Nanobody design against a Cucumis pectinesterase inhibitor domain

The target, from a Cucumis pectinesterase inhibitor domain-containing protein, is: MISSNLNFGVFLFGFLLSNNVIPLNADTILSNIDTLASNICPQTSNPSFCASILENANNIDLKALIAYSLKLAHTNAGKSMTLAKALAVLTTNTLLKKQYLFCFENYDEAMCDIEKAKNDLVFGDYSGVNLAISDAMMIADDCHDSFKQPLKDMSLLPNNTKMLKDIYSIILVISSILPKNI

The starting binder, a 124-residue nanobody, is: QVQLQESGGGLVQAGDSLRLSCAASGRTDDIVLTGWFRQAPGKEREFVAGIFPSGGMTHYADFVKGRFTISRDNVKNTVYLQMNSLKPEDTAVYYCAAVAYYSSGSPDNLVDYWGQGTQVTVSS

Backbone model:
């Protein structure tokens, strides 16, 4: 639906909107949850989900919001990895088993990206967080794309994958507006 | 750590029934799939039946053909395999197996926990 030019322009415009709020540092860029939600969530893949995450975190510290979202992503990716493994154990169809094993390996790799992002966050490397979660987003697409030709028992994985991608989107938006440290 | 303890195996005649039990202990909250595998002499271990603890979804190997039923007692953390209309070709060691959340597995070792196995022998 949205062209690459519109996505690029929206991303750049969103970054400029964040800079129009002139804070002393990233931790004070937004003064309350409603202001934070109105500045961040429209740029995410699921604005209503984003708003609920910010309310549940109940914290305006952007670093803390990334940490909270990384914890959610880690839990969801681990759940998805385990589900793919369980489905591979259950299935006797050779092709379907290979597809579940492919997704298991992809989610295992995504767990590594999330762990790297958690470490990068500890050191204040927000560009590192963004890069690691961008890679995890691509990995989620690879597993999802393997099931574009629907198989009867894959309904649980697509739902988990969508939620995971929505969590990643929050992390990507927030990590892009924090100051880049070198 | 999860421990799986099977019971209920034995010697029976063709056409008889047996009920296997698998009691799980330890960190059972991490289990997302419990099931049964079997291994006949000289053959590879093969999947028989599995059940998801939350929601009760069940899966069966094609050779079961409705003769076996897997079920779970959520209170006792125990999974049962009811085996009806037993045939001599069902003779095997039956293993309880569990897949756990947040385990580092490999494609070659998808089952996280195995029981010690229980012998089922079906005489003609």
């Amino acid at each position: 639906m949205i062209s690459s030019n519109l996505n690029f322009g929206v991303f750049l415009f969103g970054f400029l909107l964040s800079n129009n709020v002139i804070p002393l540092n990233a931790d004070t860029i937004l003064s309350n949850i409603d202001t934070l939600a109105s500045n961040i969530c429209p740029q995410t893949s699921n604005p209503s989900f984003c708003a609920s995450i910010l309310e549940n975190a109940n914290n305006i510290d952007l670093k803390a919001l990334i940490a909270y979202s990384l914890k959610l992503a880690h839990t969801n990716a681990g759940k998805s990895m385990t589900l793919a493994k369980a489905l591979a154990v259950l299935t006797t169809n050779t092709l379907l088993k290979k597809q579940y094993l492919f997704c298991f390996e992809n989610y295992d790799e995504a767990m590594c990206d999330i762990e790297k992002a958690k470490n990068d966050l500890v050191f204040g490397d927000y560009s590192g967080v963004n890069l690691a979660i961008s890679d995890a987003m691509m990995i989620a697409d690879d597993c999802h794309d393997s099931f574009k030709q629907p198989l009867k028992d894959m309904s649980l994985l697509p739902n988990n994958t969508k939620m995971l991608k929505d969590i990643y989107s929050i992390i990507l938006v927030i990590s892009s507006i924090l100051p880049k440290n070198i | 750590q999860v421990q799986l303890q099977e019971s209920g195996g034995g010697l029976v005649q063709a056409g008889d029934s047996l009920r296997l039990s698998c009691a799980a202990s330890g960190r059972t909250d991490d289990i997302v799939l419990t099931g049964w595998f079997r291994q006949a002499p000289g053959k590879e271990r093969e999947f028989v039946a599995g059940i998801f603890p939350s929601g009760g979804m069940t899966h069966y190997a094609d050779f079961v053909k409705g003769r076996f039923t897997i079920s779970r007692d959520n209170v006792k953390n125990t999974v049962y395999l009811q085996m009806n209309s037993l045939k001599p070709e069902d003779t095997a060691v039956y293993y309880c197996a569990a897949v756990a959340y947040y385990s580092s597995g490999s494609p070659d070792n998808l089952v996280d926990y195995w029981g010690q196995g229980t012998q089922v022998t079906v005489s003609s």

The target site is mostly helical. It includes hydrophobic residues (Met81, Leu83, Ala86, Leu87, Val89, Leu90, Leu101, Phe104, Met111), basic Lys79 and Lys85, and acidic Glu105, Asp108 and Glu115, with Thr92 and Leu156 in loops. Numbering is sequential along each chain rather than by an antibody scheme, and substitutions are always in the binder.

All structures and effects here come from comparing computer predictions, not from measurement. The starting nanobody, which has no reliable modelled pose, is the first working design.

Round 1 changes Tyr101 to Asn in CDR3, where no contacts can yet be assigned. How does this affect the bound state?

Result: It is predicted to be essentially unaltered. The smaller, polar side chain leaves the pose uncertain, and the working design stays.

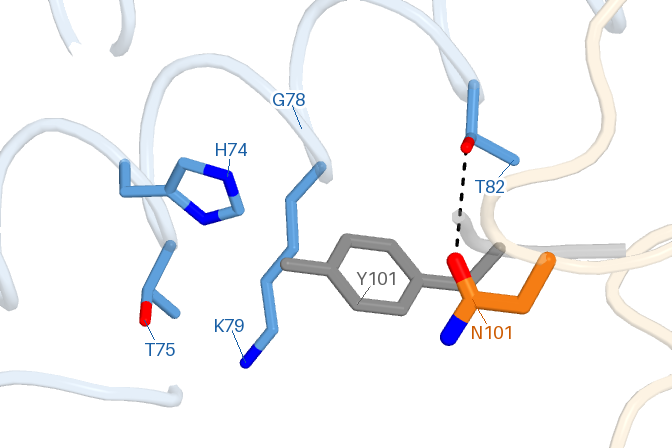
Tyr101 to Asn near target Thr75, Gly78 and Lys79, with the old side chain gray, the new one orange and target residues blue. In every panel, a dashed line is a polar contact in that particular model; the text counts only contacts that most of the models share.

Round 2 changes Leu33 to Ala in CDR1 and Tyr101 to Glu, neither with known contacts. Does the target get a stronger partner?

Result: No, an equivalent one is predicted. Trimming one side chain and making the other acidic yields no dependable pose, and neither is kept.

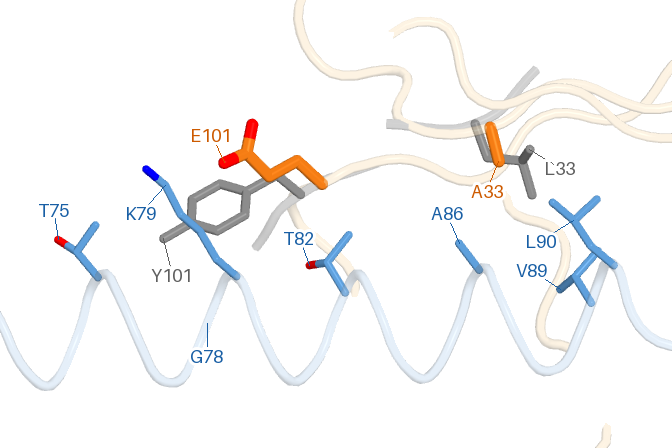
Tyr101 to Glu and Leu33 to Ala, with target Lys79, Thr82, Ala86 and Leu90.

In round 3, imagine the working design with only Leu110 to Trp, at a CDR3 position with no assigned contacts. How would affinity compare?

Result: Predicted affinity is lower, so Leu110 stays. With both poses uncertain, contacts cannot explain why.

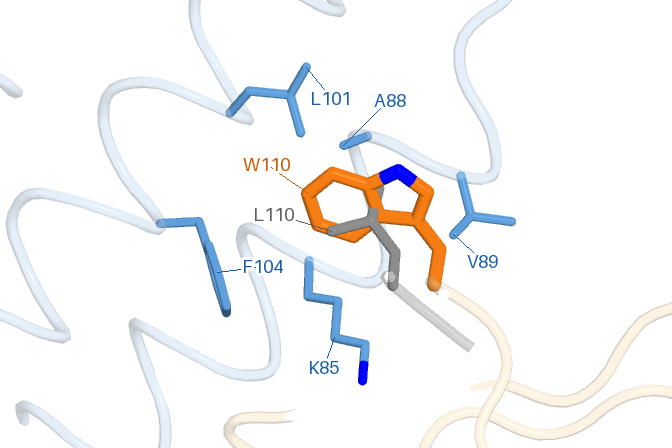
Leu110 to Trp, with target Lys85, Val89, Leu101 and Phe104.

Round 4 changes Pro107 to Arg in CDR3, where the proline has no established partner. What happens to the bound state?

Result: It is predicted to be stabilised, and a credible pose appears. Arg107 lies against target Glu105 and forms a salt bridge with it, a charge pairing that probably helps position the loop. Arg107 joins the working design.

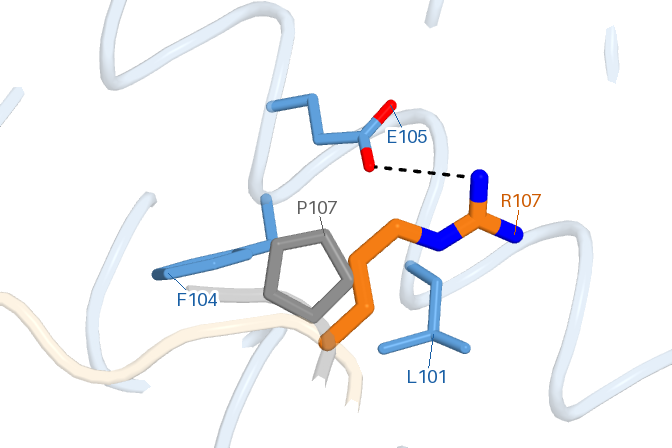
Pro107 to Arg, with target Leu101, Phe104 and Glu105.

Round 5 changes Leu110 to Glu. The leucine now rests on target Lys85, Val89 and Leu101. Does this make a stronger partner?

Result: No, a far weaker one is predicted, and the pose becomes unreliable. Despite the nearby lysine, a carboxylate is probably costly to bury against valine and leucine. Leu110 stays.

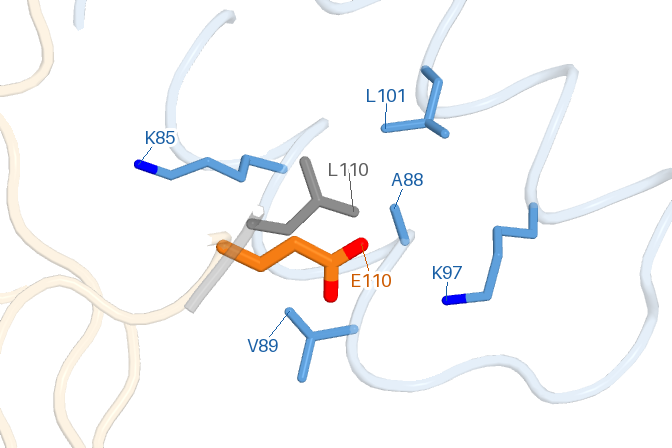
Leu110 to Glu, with target Lys85, Val89 and Leu101.

Round 6 combines Tyr101 to Arg, Ser103 to Ala and Arg107 to Pro. Tyr101 touches target Gly78 and Lys79 and hydrogen-bonds to the Thr75 backbone, Ser103 hydrogen-bonds to target Lys85, and Arg107 pairs with target Glu105. How would affinity compare?

Result: Predicted affinity is much lower, with no dependable pose, and all are dropped. Undoing round 4 could be enough to explain this, though the other substitutions may contribute.

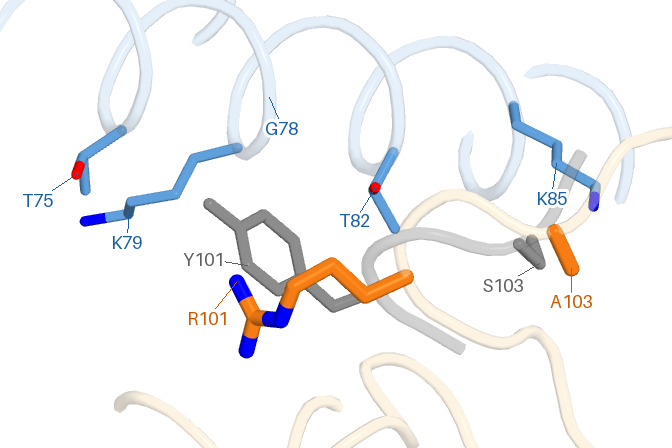
Tyr101 to Arg and Ser103 to Ala, with target Thr75, Lys79 and Lys85.

Round 7 pairs Tyr102 to Lys with Leu110 to Tyr. Tyr102 contacts target His74 and Met111, while Leu110 covers target Lys85, Val89 and Leu101. How does the bound state respond?

Result: It is predicted to be strongly destabilised, and the pose is no longer trustworthy. Both substitutions make packing residues more polar, so either could be responsible. Neither is kept.

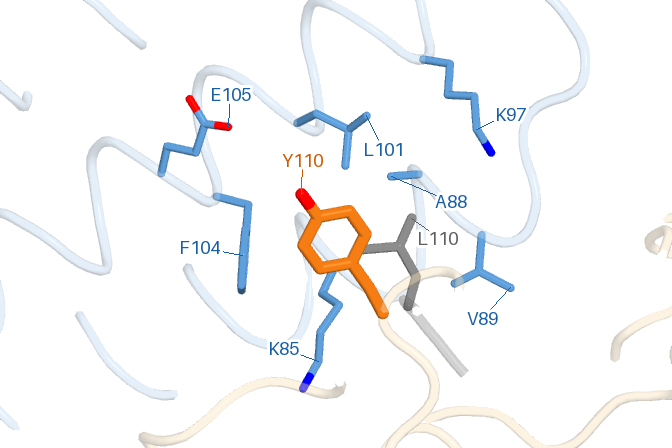
Leu110 to Tyr, with target Lys85, Val89, Leu101 and Phe104.

Round 8 changes Ala100 to Phe and Arg107 to His in CDR3. Ala100 grazes target Thr82 and Lys85, and Arg107 bridges to target Glu105. Is this a stronger partner?

Result: No, a much weaker one is predicted, without a settled pose. Histidine is shorter than arginine and mostly uncharged, and phenylalanine may crowd the helix, but their effects cannot be separated. Both are discarded.

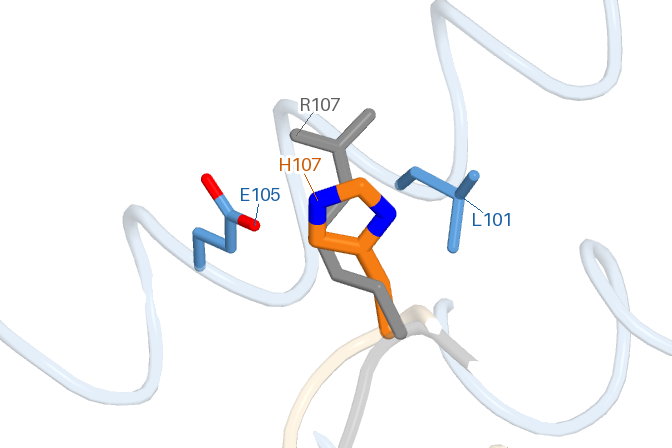
Arg107 to His, with target Leu101 and Glu105.

In round 9, imagine Phe52 to Leu in CDR2, together with Tyr101 to Leu and Gly105 to Arg. Phe52 rests on target Ala86 and Leu90, Tyr101 meets target Thr75, Gly78 and Lys79, and Gly105 just reaches target Lys85 and Phe104. How would affinity compare?

Result: Predicted affinity is much higher, and all three are carried forward. Arg105 lies along target Met81 and Met111, forms salt bridges with Asp108 and Glu115, and hydrogen-bonds to the Asp108 backbone. Binder Leu52 keeps target Leu90, and binder Leu101 meets target Lys79 and Thr82.

Elsewhere, binder Val32 reaches target Leu83, the Ser104 backbone bonds to target Lys85, and Arg107 touches target Phe104, while Tyr102 leaves target His74. Arginine's long stem and charged tip suit methionines bordered by acids, but no substitution can take sole credit.

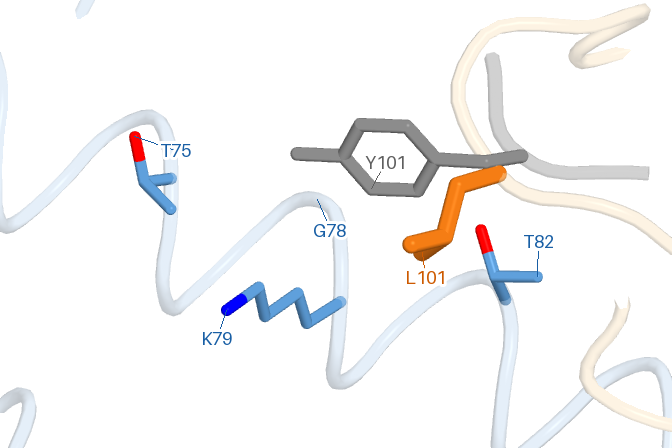
Tyr101 to Leu, with target Thr75, Gly78, Lys79 and Thr82.

Round 10 changes Arg105 to Ser and Arg107 to Pro. Arg105 engages target Met81, Met111, Asp108 and Glu115, and Arg107 engages target Phe104 and Glu105. What is the effect on the bound state?

Result: It is predicted to be greatly destabilised. Ser105 hydrogen-bonds to target Lys85, Pro107 touches target Glu105, and binder Ser104 loses its backbone bond. Removing both positive charges from the acidic patch is the likely cause, and the arginines stay.

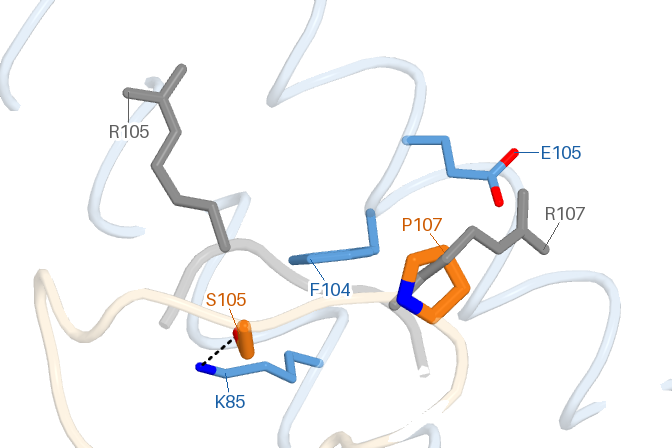
Arg105 to Ser and Arg107 to Pro, with target Lys85, Phe104 and Glu105 and the old binder laid onto the new pose.

Round 11 tries Leu33 to Ala alone. The leucine sits against target Ala86, Val89 and Leu90. Does the target gain a stronger partner?

Result: No, a comparable one is predicted, and the working design stands. Ala33 only brushes target Ala86 and Leu90, while Arg107 gains contact with target Leu101. The bulk at position 33 appears dispensable.

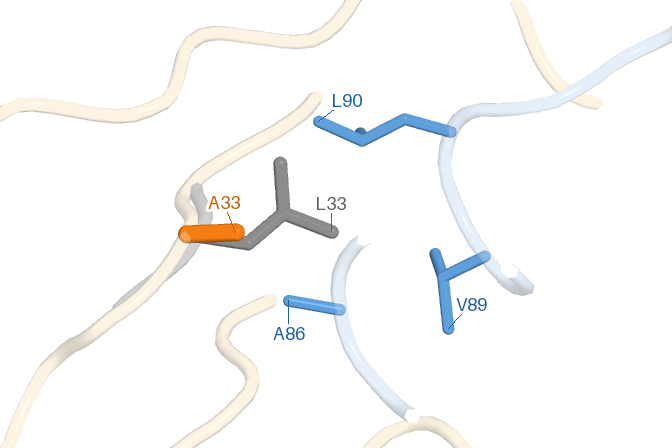
Leu33 to Ala, with target Ala86, Val89 and Leu90.

Round 12 combines Pro53 to Val in CDR2 with Ser103 to Gly. Pro53 has no lasting target contact, and Ser103 now only skims target Lys85. How would affinity compare?

Result: Predicted affinity is higher, and both are kept. Their own contacts are unchanged, but binder His59 now touches target Thr91 and hydrogen-bonds to Thr92, including its backbone. The effect may be indirect, through loop shape or flexibility.

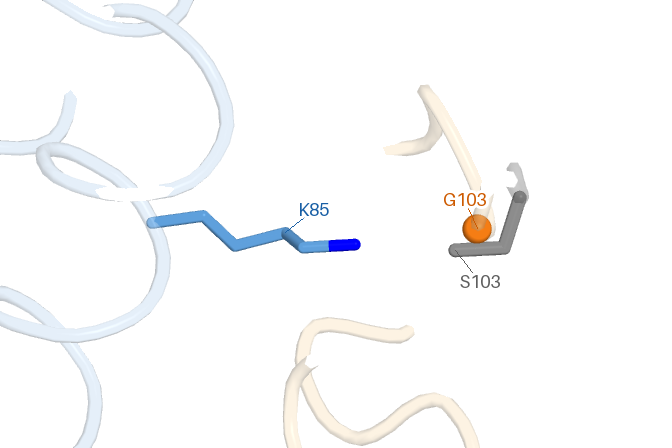
Ser103 to Gly, with target Lys85.

Round 13 changes Arg105 to Ile and Leu110 to Gly. Arg105 currently holds target Met81 and Asp108, and Leu110 covers target Lys85, Val89 and Leu101. How does the bound state fare?

Result: It is predicted to be severely destabilised, and the pose shifts. Ile105 meets target Leu101, Gly110 hardly reaches target Val89, and Tyr102 finds target Met81. Binder Val32, Phe47 and Leu52 lose target Leu83, Thr92 and Leu90 respectively. Losing a salt bridge and a hydrophobic anchor together probably unseats the binder, and neither substitution is kept.

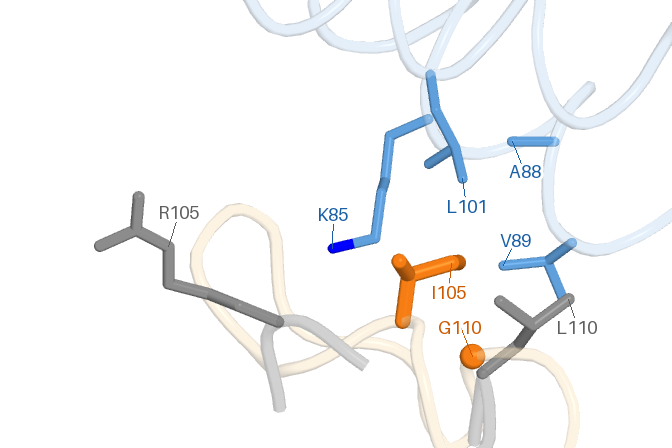
Arg105 to Ile and Leu110 to Gly, with target Lys85, Val89 and Leu101 and the old binder laid onto the new pose.

Round 14 tries Arg107 to Pro alone. The arginine lies on target Phe104 and pairs with target Glu105. Is the variant a stronger partner?

Result: No, an equivalent one is predicted, so Arg107 stays. Pro107 keeps target Phe104 without the salt bridge. Binder Val32, His59 and Val111 lose contacts, while Arg105 adds packing against target Asp108. Arg107 seems less necessary in this better-anchored design, suggesting that losing Arg105 mattered greatly in round 10.

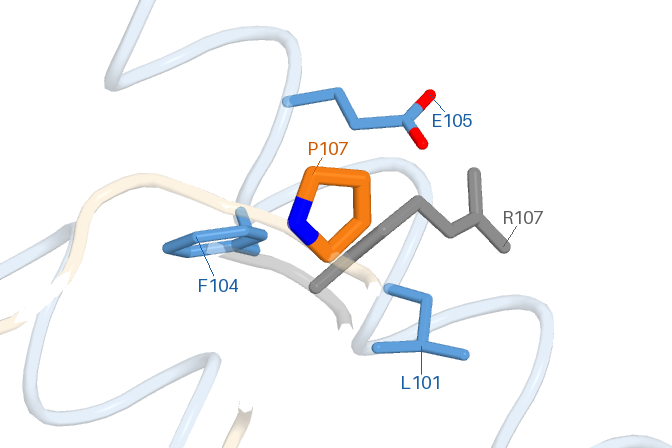
Arg107 to Pro, with target Leu101, Phe104 and Glu105.

In round 15, imagine only Val111 to Tyr in CDR3. The valine rests on target Val89. How would affinity compare?

Result: Predicted affinity is far lower, so Val111 stays. Tyr111 still touches target Val89 and Arg105 adds packing on target Asp108, but binder Val32, Phe37 and Phe47 lose target Leu83, Val89 and Leu90 respectively. The large ring probably props the hydrophobic surfaces apart.

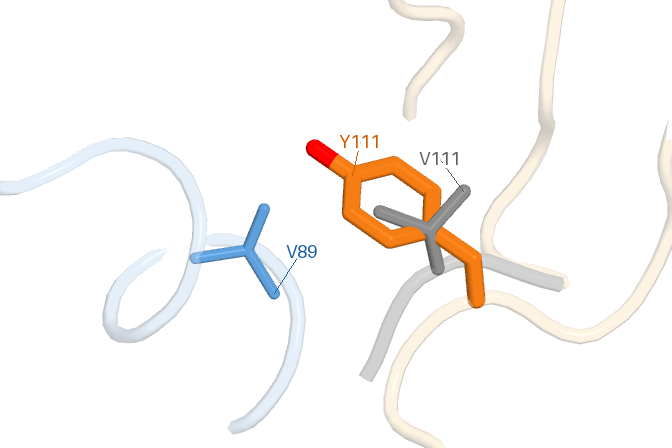
Val111 to Tyr, with target Val89.

Round 16 pairs Leu33 to Ala with Met57 to Ser in CDR2. Leu33 contacts target Ala86 and Val89, and Met57 contacts target Leu90. What happens to the bound state?

Result: It is predicted to be stabilised, and both are adopted. Ala33 lightly touches target Ala86 and Leu90, and Ser57 grazes target Leu156. Leu110 gains target Phe104 and Arg105 packs against target Asp108, although His59 loses target Thr91 and Thr92.

Smaller side chains may let the binder seat better. Ala33 alone was neutral in round 11, which points to Ser57 or the combination, but the background has since changed.

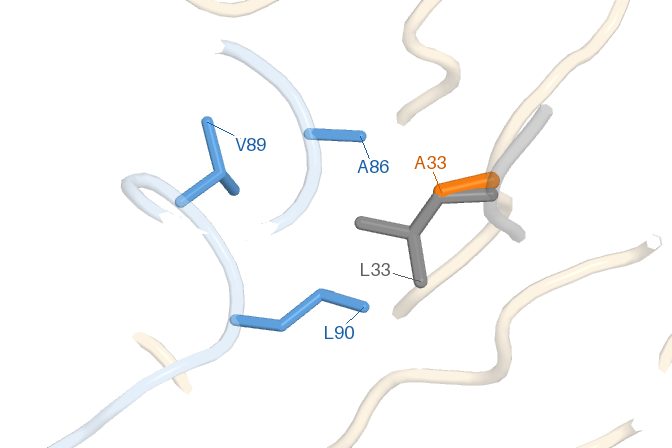
Leu33 to Ala, with target Ala86, Val89 and Leu90.

Round 17 changes Gly103 to Tyr and Leu110 to Phe. Gly103 skims target Lys85, while Leu110 contacts target Lys85, Val89, Leu101 and Phe104. Does this give a stronger partner?

Result: No, a far weaker one is predicted, and both are dropped. Tyr103 finds no steady contact. Phe110 keeps the leucine's partners and adds target Ala88, yet binder Arg105, Arg107 and Val111 lose target Met81, Leu101 and Val89 respectively. Extra bulk at either position may distort the loop.

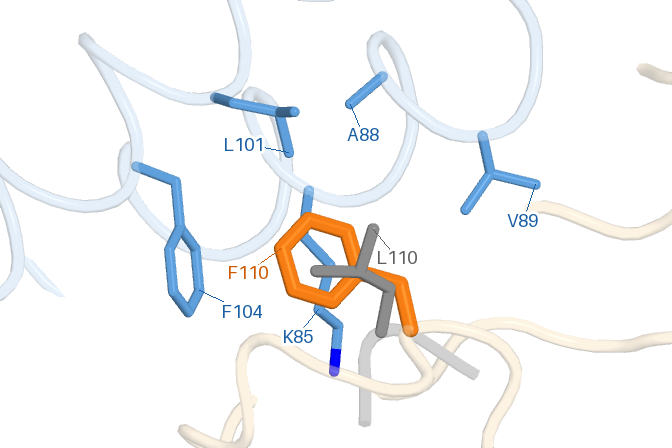
Leu110 to Phe, with target Lys85, Ala88, Val89, Leu101 and Phe104.

The best design overall comes from round 16, with a confidently modelled interface and far better predicted binding than the start. It carries Leu33 to Ala, Phe52 to Leu, Pro53 to Val, Met57 to Ser, Tyr101 to Leu, Ser103 to Gly, Gly105 to Arg and Pro107 to Arg.

Its sequence is: QVQLQESGGGLVQAGDSLRLSCAASGRTDDIVATGWFRQAPGKEREFVAGILVSGGSTHYADFVKGRFTISRDNVKNTVYLQMNSLKPEDTAVYYCAAVALYGSRSRDNLVDYWGQGTQVTVSS

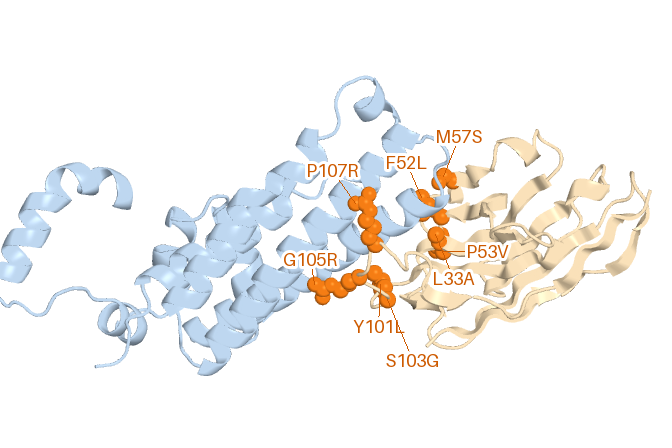
The final complex, with the target pale blue, the binder pale orange and side chains that differ from the start as orange spheres.

For this target, the predictions favor positive charge facing the acidic patch. Binder Arg105 pairs with target Asp108 and Glu115 while lying on Met81. Binder Arg107 pairs with target Glu105, and matters most before other anchors are present. Target Lys85 takes a salt bridge from binder Asp112 and a backbone hydrogen bond from binder Ser104.

They also favor closely fitted hydrophobic packing. Binder Leu110 covers target Lys85, Val89, Leu101 and Phe104, while binder Phe37, Val99 and Val111 converge on target Val89. Binder Val32, Phe47, Leu52 and His59 cover the stretch from target Thr82 to Thr92, and binder Leu101 meets target Lys79 and Thr82. Small residues suit binder positions 33, 57 and 103, although each entered as part of a pair.

The predictions argue against an acid or tryptophan at binder position 110, tyrosine at 111, and removing both arginines. Every tested variant that replaces Leu110 or Arg105 is predicted to bind worse, though most carry another substitution too.